Designing a minibinder against a DUF6980 domain-containing protein

The target is a DUF6980 domain-containing protein from Actinomycetes, and the sequence used here may be a single domain of it.

Target sequence: MSDQCCESMAFHLTWHCDLHEDPFDCPGALVEFIPKFQEYGLIVHDGGTSVIGIAFCPWCGSRLPDSQRDRWFEELDRRGIEPGGDDVPAEFEDDRWLQA

The site combines strands that expose hydrophobic side chains with the loops around them. The binder is a 93-residue minibinder that meets it mainly through its second strand, its first helix and a loop.

Starting binder: RRYRLEVNLEAPRPLLPPPDAPAGGEWMNFPGYLLLDVDSEEEARRRARAAFETVRRVFGLPARLDERVRSFEIALVPLDDPPGRPVLRLALQ

The two are predicted to dock like this:
């Protein structure tokens, strides 16, 4: 069910406000996990989808997994695919690209 | 224009102790980063300030340094030529 480092992390990853479906639109949303990067990040509510990648849980202090963001970009570059383009393979939109 | 926000927080573990927890927990660094690709340095600075407030709120940091926080800084570092020196530093005082 919850495989997170602590109850606080599990709570904040699943928290959503009543007014919005997208946590980036919920001012109270604090953290997100990004499957394609395997990255935990603090949501910066600056009008976009910015997250601050973090190495340790803000609540319990446990070390979090290393982000795969650099590998994601390197793999697309090796394939000659623009990261924001229309031809990004579907498996790169979540963690499936890590299985190849 | 590409930038890296480098976040450094030095504080005891845990950061949100129970109300009656003893003082003097282990000190540790909580590093963080954000990569930015923006049209101007002014926009990068705006996003750096938003990031500073985000970390302060999530970690429950006070408005000023106290015995619970040894340091909290964000540095905005250009990644394009030449990378290295911050163009902005924000810190708790």
């Amino acid at each position: 069910m919850s495989d997170q480092c602590c109850e606080s992390m599990a709570f904040h990853l699943t928290w959503h406000c009543d007014l919005h479906e997208d946590p980036f639109d919920c001012p109270g949303a604090l953290v997100e996990f990004i499957p394609k990067f395997q990255e935990y990040g603090l949501i910066v509510h600056d009008g976009g989808t910015s997250v601050i990648g973090i190495a340790f849980c803000p609540w319990c202090g446990s070390r979090l997994p290393d982000s795969q963001r650099d590998r994601w970009f390197e793999e697309l570059d090796r394939r000659g695919i623009e990261p924001g383009g229309d031809d990004v393979p579907a498996e790169f939109e979540d963690d499936r690209w890590l299985q190849a | 224009r590409r930038y890296r926000l480098e976040v450094n927080l030095e504080a005891p573990r845990p950061l949100l102790p129970p109300p009656d927890a003893p003082a003097g927990g282990e000190w540790m660094n909580f590093p963080g980063y954000l990569l930015l690709d923006v049209d101007s340095e002014e926009e990068a600075r705006r996003r750096a300030r938003a990031a500073f407030e985000t970390v302060r709120r999530v970690f429950g940091l006070p408005a000023r340094l106290d015995e619970r926080v040894r340091s909290f800084e964000i540095a905005l570092v250009p990644l394009d030529d030449p990378p290295g020196r911050p163009v902005l530093r924000l810190a708790l005082q």

All structures and outcomes here come from computation, and none has been measured.

At the start, binder Y33 on the second strand makes a backbone hydrogen bond with target G53, while binder M28, F30 and P31 gather around target F56. From the first helix, A51, T54, V58 and F59 cover a hydrophobic patch formed by target L30, L42, V44, I52 and P58, and binder R46 and R47 meet target D46. The binder loop carrying R13, L15 and L16 lies along target P58 to G61. Each step makes one or more swaps in the current lead, the best design so far, and is judged against it.

Step 1. Y33K and L35D on the second strand, with V77I on the third, give a predicted gain. Binder K33 keeps the backbone hydrogen bond to target G53 but gives up the tyrosine's hydrogen bond to target E39. L35 only grazes target R69, D35 has no steady partner, and position 77 has none before or after. Polar side chains may suit these strand positions, but the contacts do not explain the gain or single out a swap. All three are carried forward.

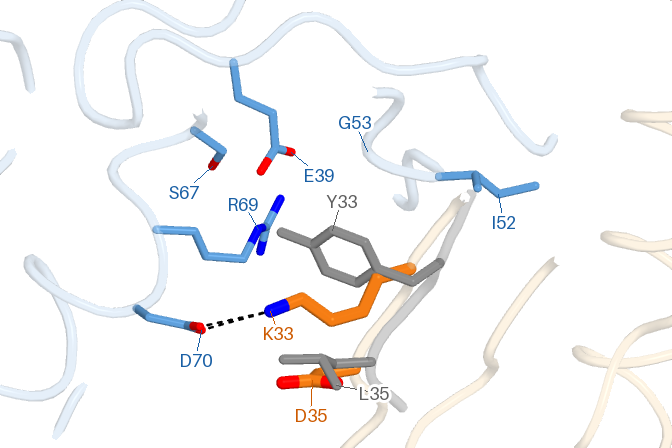
Binder swaps Y33K and L35D, with old side chains in gray, new ones in orange, and target residues including E39, G53, R69 and D70 in blue. Throughout, dashed lines are the polar contacts of just the one model drawn; the discussion ignores those that don't recur across predictions.

Step 2. L16N, in the binder loop, leaves predicted binding about the same. Although L16 rests on target W59 in the starting model, it has no steady contact in the current lead, and neither does the asparagine. With little packing to lose, a polar side chain probably costs little. The lead keeps L16.

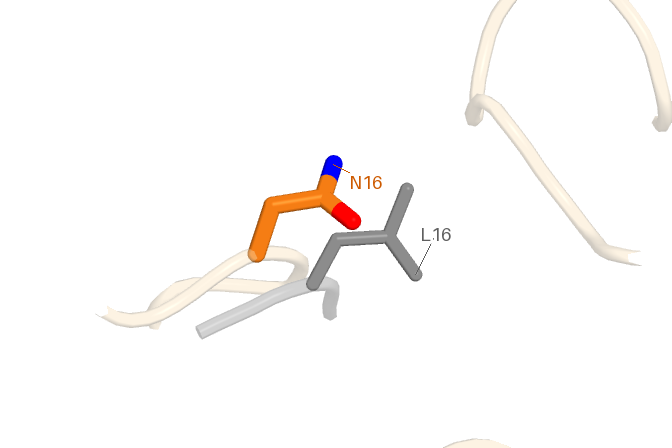
Binder swap L16N, with no target residue near enough to be drawn.

Step 3. With A51P in the first helix, the design performs on a par with the current lead in silico. Alanine sits against target I52, whereas proline reaches both V44 and I52, and binder T54 also picks up I52. Proline tends to strain a helix, which may offset the extra packing. The swap is not kept.

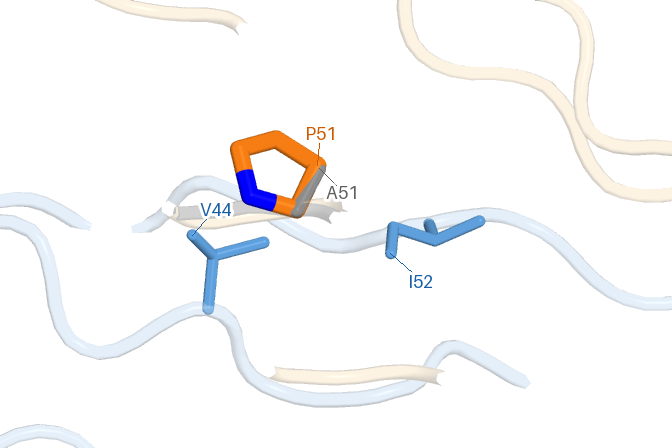
Binder swap A51P beside target V44 and I52.

Step 4. F30S on the second strand and V58A in the first helix bring a large predicted loss. In the lead, binder F30 lies against target F56, and binder V58 fits among target L30, L42 and P58. The variant cannot be placed reliably on the target, so its contacts are unknown. Removing hydrophobic bulk from two parts of the interface is a likely cause, though the share of each swap is unclear. Both are dropped.

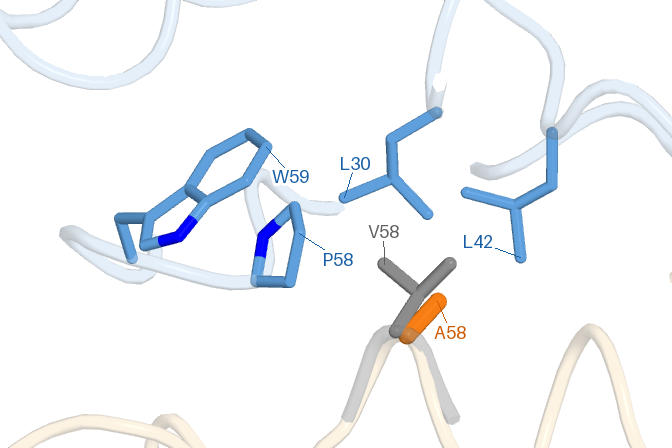
Binder swap V58A with target L30, L42, P58 and W59.

Step 5. The combination of F30D and G32A on the second strand with R47E in the first helix underperforms heavily in silico. No dependable pose emerges, leaving only the old contacts as a guide. F30D puts a charge where a ring meets target F56, and G32A adds a methyl group close to target I52 and G53. R47E replaces the salt-bridge partner of target D46 with a like charge. Any of these could hurt, and the lead stays as it is.

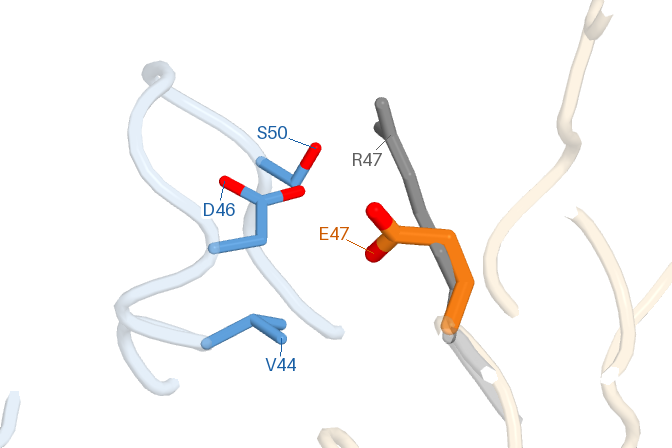
Binder swap R47E with target V44, D46 and S50.

Step 6. Carrying M28F and K33L, both on the second strand, the binder is predicted to bind much worse. The flexible methionine lies against target F56, but the rigid phenylalanine finds no steady contact. L33 retains the backbone bond to target G53, which needs no particular side chain. Elsewhere, binder V58 loses target L42 and binder P14 gains target C60. Weaker packing or the missing positive charge could each contribute. Neither swap is kept.

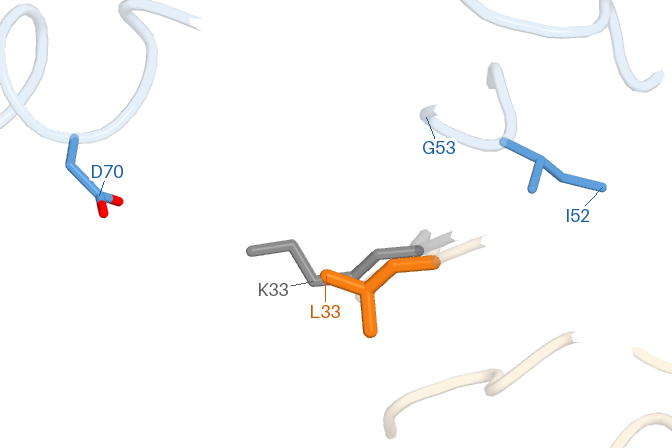
Binder swap K33L with target I52, G53 and D70.

Step 7. A11M, on the first strand, outperforms the current lead in silico. Neither alanine nor methionine holds a contact with the target, but nearby binder P14 now settles against target W59, C60 and G61. The benefit therefore seems indirect, perhaps because the larger side chain changes how the following loop sits. M11 joins the lead.

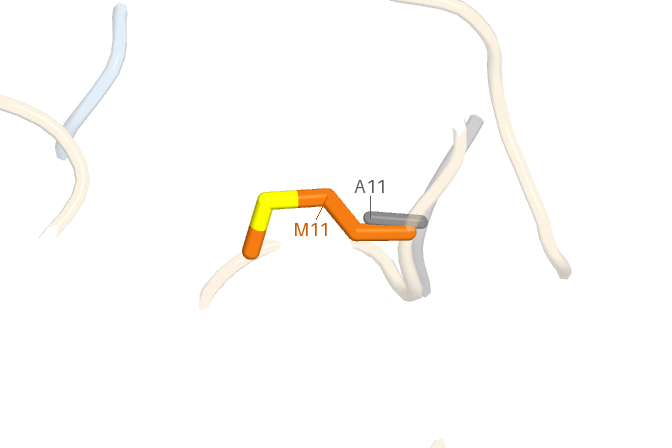
Binder swap A11M, with no target residue close enough to appear.

Step 8. Pairing G32A on the second strand with V58A in the first helix produces a large predicted loss. The model gives no trustworthy placement for the variant. Binder G32 lies just within reach of target I52 and G53, where a methyl group may crowd the strands, while alanine at binder position 58 would fill less of the space among target L30, L42 and P58. Each swap has appeared in an earlier loss, but never alone. Both are discarded.

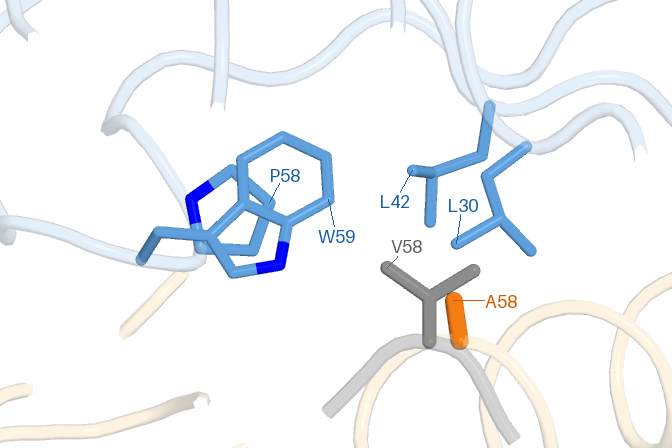
Binder swap V58A among target L30, L42, P58 and W59.

Step 9. L16Q in the loop, L34Y on the second strand and R47D in the first helix are together predicted to bind far worse. Two of them actually add contacts. Where L16 only brushes target W59, Q16 packs against it, bonds to its backbone and hydrogen-bonds to target S8. Y34 keeps the leucine's packing on target S50 and I52, adding V51 and a hydrogen bond to S50. D47, however, gives up the arginine's salt bridge to target D46 and hydrogen bond to S50, and sets a negative charge beside D46. Binder T54 also loses target V44. Repulsion is a plausible cause, though it is not isolated, and added contacts evidently do not guarantee a gain. The lead is unchanged.

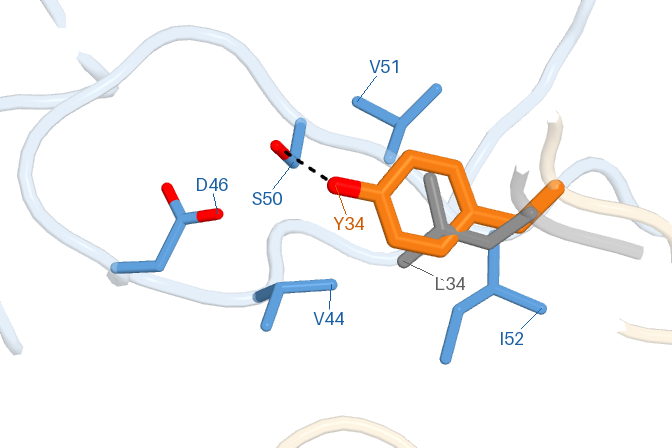
Binder swap L34Y with target V44, D46, S50, V51 and I52.

Step 10. D20S in the loop and L34G on the second strand yield a predicted gain. Position 20 has no steady contact in either form. Glycine gives up the leucine's packing on target S50 and I52 and only skims V51, I52 and R69. Yet the binder's first strand gains partners: R2 lies against target F73 and P83, and R4 forms a salt bridge with target D70. Removing the leucine may let the binder settle toward the target helix bearing D70 and F73, although a role for D20S cannot be excluded. Both swaps are carried forward.

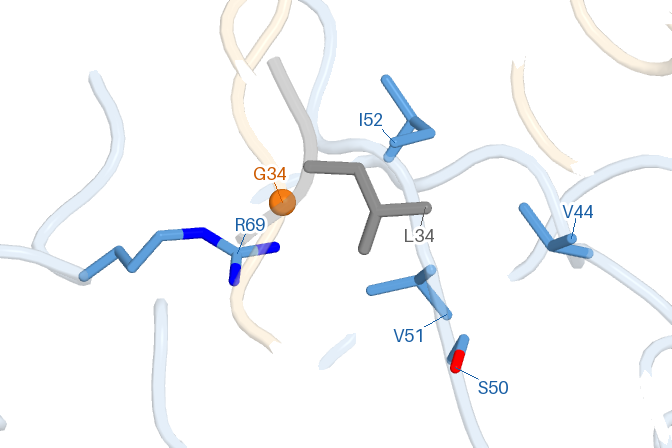
Binder swap L34G with target V44, S50, V51, I52 and R69.

Step 11. R4W, on the first strand, underperforms in silico. Tryptophan trades the salt bridge with target D70 for packing on target F73, and binder V7 gains contact with target I52. Because this swap comes alone, it suggests that pairing charges is worth more here than adding an aromatic contact. R4 stays.

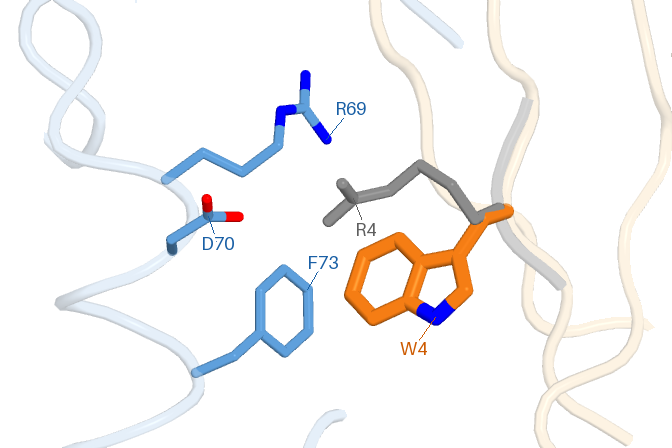
Binder swap R4W with target R69, D70 and F73.

Step 12. M28L on the second strand and F59M in the first helix lead to a large predicted loss. In the current lead, binder M28 touches target F56 and binder F59 rests on target P58, but the variant's pose is too uncertain to read. Both swaps preserve hydrophobic character, so shape may be what matters: leucine is branched where methionine is not, and methionine lacks a flat ring to lay against proline. Their effects cannot be separated, and neither is kept.

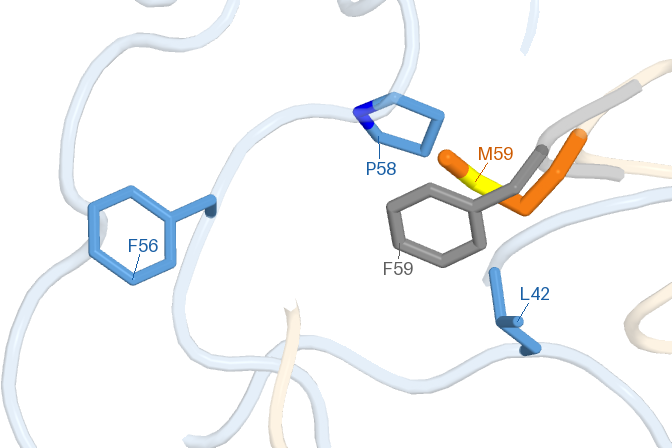
Binder swap F59M with target L42, F56 and P58.

Step 13. With G32L alone, on the second strand, predicted binding is much worse. Leucine packs against target I52 and I54, where glycine makes only glancing contact with I52 and G53. Meanwhile, binder R2 loses target F73 and P83, and binder K33 loses a backbone hydrogen bond that it makes to target R69 in the current lead. The side chain probably acts as a wedge, gaining local contact while holding the binder off the target helix. G32 is retained.

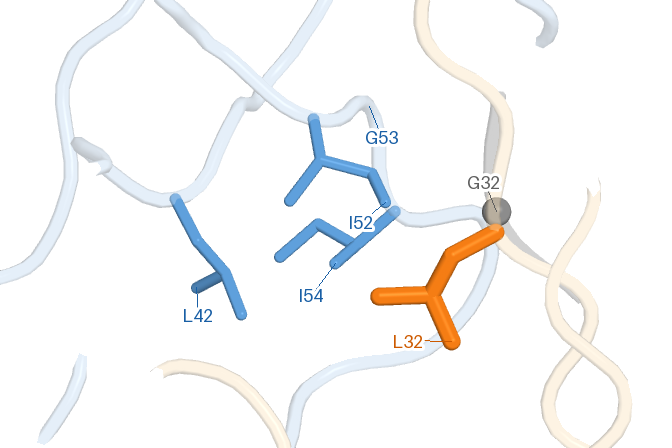
Binder swap G32L with target L42, I52, G53 and I54.

Step 14. P31A, also on the second strand, causes a large predicted loss. Proline fits against target A55 and F56, whereas alanine scarcely reaches A55. Farther away, binder R2 loses target F73 and P83, and binder P14 loses target P58. Proline supplies both a nonpolar ring and a constrained backbone, and the spread of these losses suggests that it helps position the whole binder. The lead keeps P31.

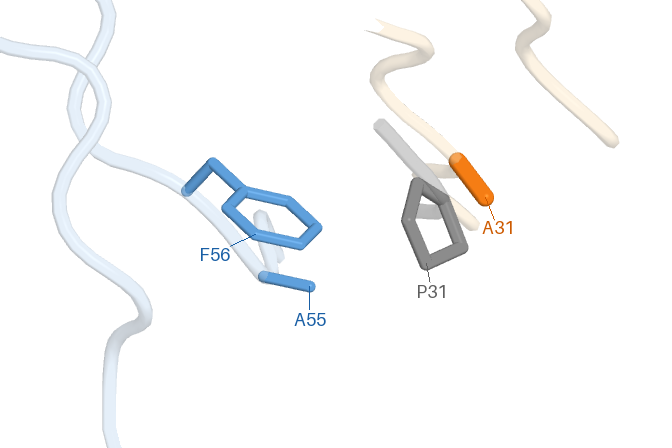
Binder swap P31A beside target A55 and F56.

Step 15. L9I on the first strand, L15P in the loop and M28Q on the second strand make no appreciable difference in silico. Position 9 has no steady contact either way, and position 15 goes from none to a light touch on target W59. Q28 only brushes target F56 and G61 in place of the methionine's packing on F56, while binder R13 gains a hydrogen bond to target S62. Small gains and losses may cancel, and methionine at 28 appears dispensable in this combination. The current lead stands.

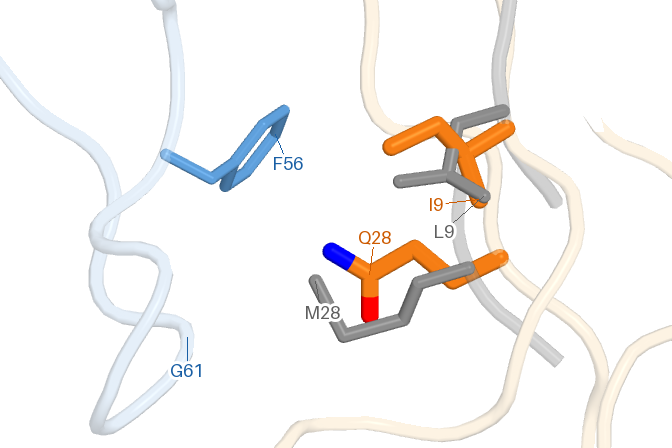
Binder swaps M28Q and L9I with target F56 and G61.

Step 16. V58N, in the first helix, underperforms by a wide margin in silico. Valine contacts target L30, L42 and P58, but asparagine keeps only L30. The surrounding interface rearranges: binder V7 reaches target I52, binder F59 reaches target L42, and binder T54 bonds to the backbone of target V44. In exchange, binder L5, P31 and R46 lose their contacts with target I52, A55 and the D46 backbone, respectively. A polar amide is probably a poor fit for this hydrophobic patch, which offers little to replace its hydrogen bonds to water. V58 stays.

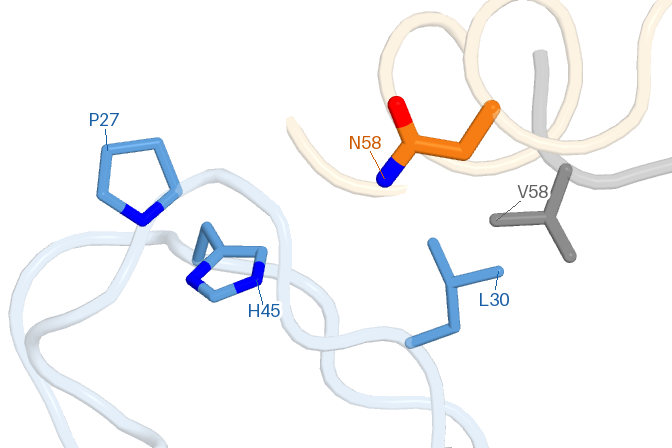
Binder swap V58N, with the old binder laid onto the new pose, near target P27, L30 and H45.

Step 17. K33M on the second strand and T54N in the first helix are predicted to weaken binding greatly. In the current lead, binder K33 makes backbone hydrogen bonds with target G53 and R69 and a salt bridge with target D70, while binder T54 lies against target V44. The variant has no reliable pose. Methionine cannot form the salt bridge, and asparagine lacks threonine's methyl group for packing, so either or both could be responsible. Neither is adopted.

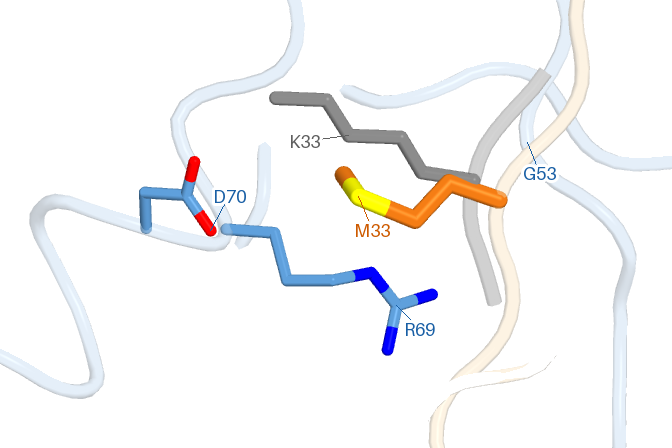
Binder swap K33M with target G53, R69 and D70.

Step 18. A51E and F59Y, both in the first helix, give a large predicted loss. The variant's placement is again uncertain. Binder A51 sits against target V44 and I52, where a long, charged glutamate would likely be hard to bury. Tyrosine adds a polar hydroxyl to the ring that meets target P58. The pair does not reveal which matters more, and both are dropped.

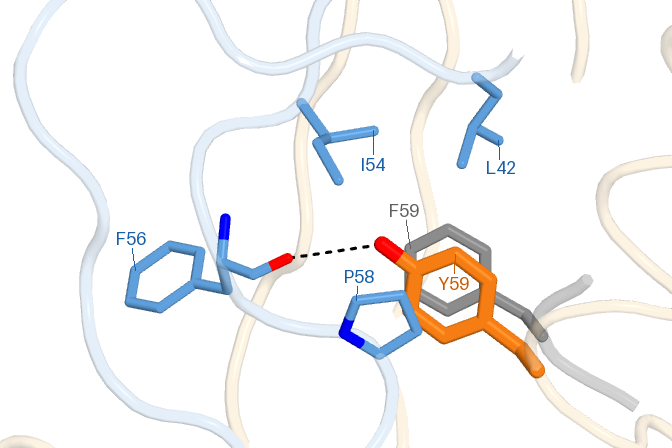
Binder swap F59Y with target L42, I54, F56 and P58.

The best design overall is the lead from step 10, which carries A11M, D20S, Y33K, L34G, L35D and V77I. It is predicted to bind far better than the starting binder, and its interface is modelled with confidence.

Final binder: RRYRLEVNLEMPRPLLPPPSAPAGGEWMNFPGKGDLDVDSEEEARRRARAAFETVRRVFGLPARLDERVRSFEIALIPLDDPPGRPVLRLALQ

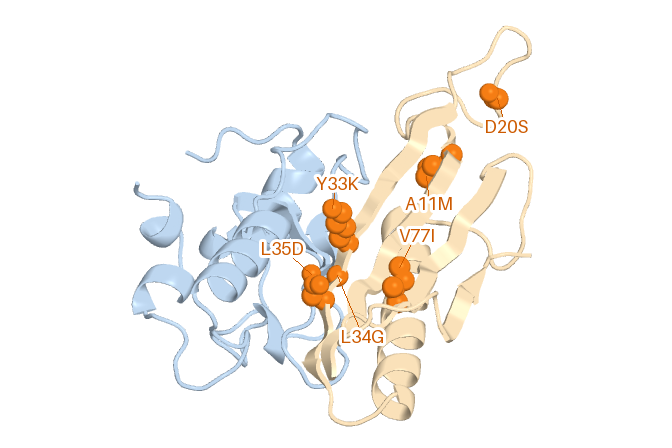
The whole final complex, with the target in pale blue, the binder in pale orange and the side chains that differ from the start as orange spheres.

The predictions favor a binder that covers the target's hydrophobic patch with well-fitting, largely nonpolar side chains. On the binder helix, this means valine at 58 against target L30, L42 and P58, and a compact residue at 51 against target V44 and I52, supported by binder T54, V55 and F59. On the second strand, they favor proline at 31 against target A55 and F56, flanked by F30 and by glycine at 32, with backbone pairing from position 33 to target G53. Single swaps support P31, G32 and V58, whereas the evidence for F30, T54, F59 and glycine at 34 comes only from combinations. Methionine at 11 is also favored, apparently by helping binder P14 meet the target loop around W59.

Around this core, the predictions favor complementary charges: binder R4 and K33 toward target D70, and binder R47 toward target D46, with binder D35 also pairing with target R69 in the final model. Of these, only R4 is tested alone. The clearest things to avoid in the binder are a polar residue at 58, bulk at 32, removing the proline at 31 and trading the charge at 4 for an aromatic ring. Acidic residues at binder positions 30, 47 and 51 also look unfavorable, though each appears only alongside other swaps.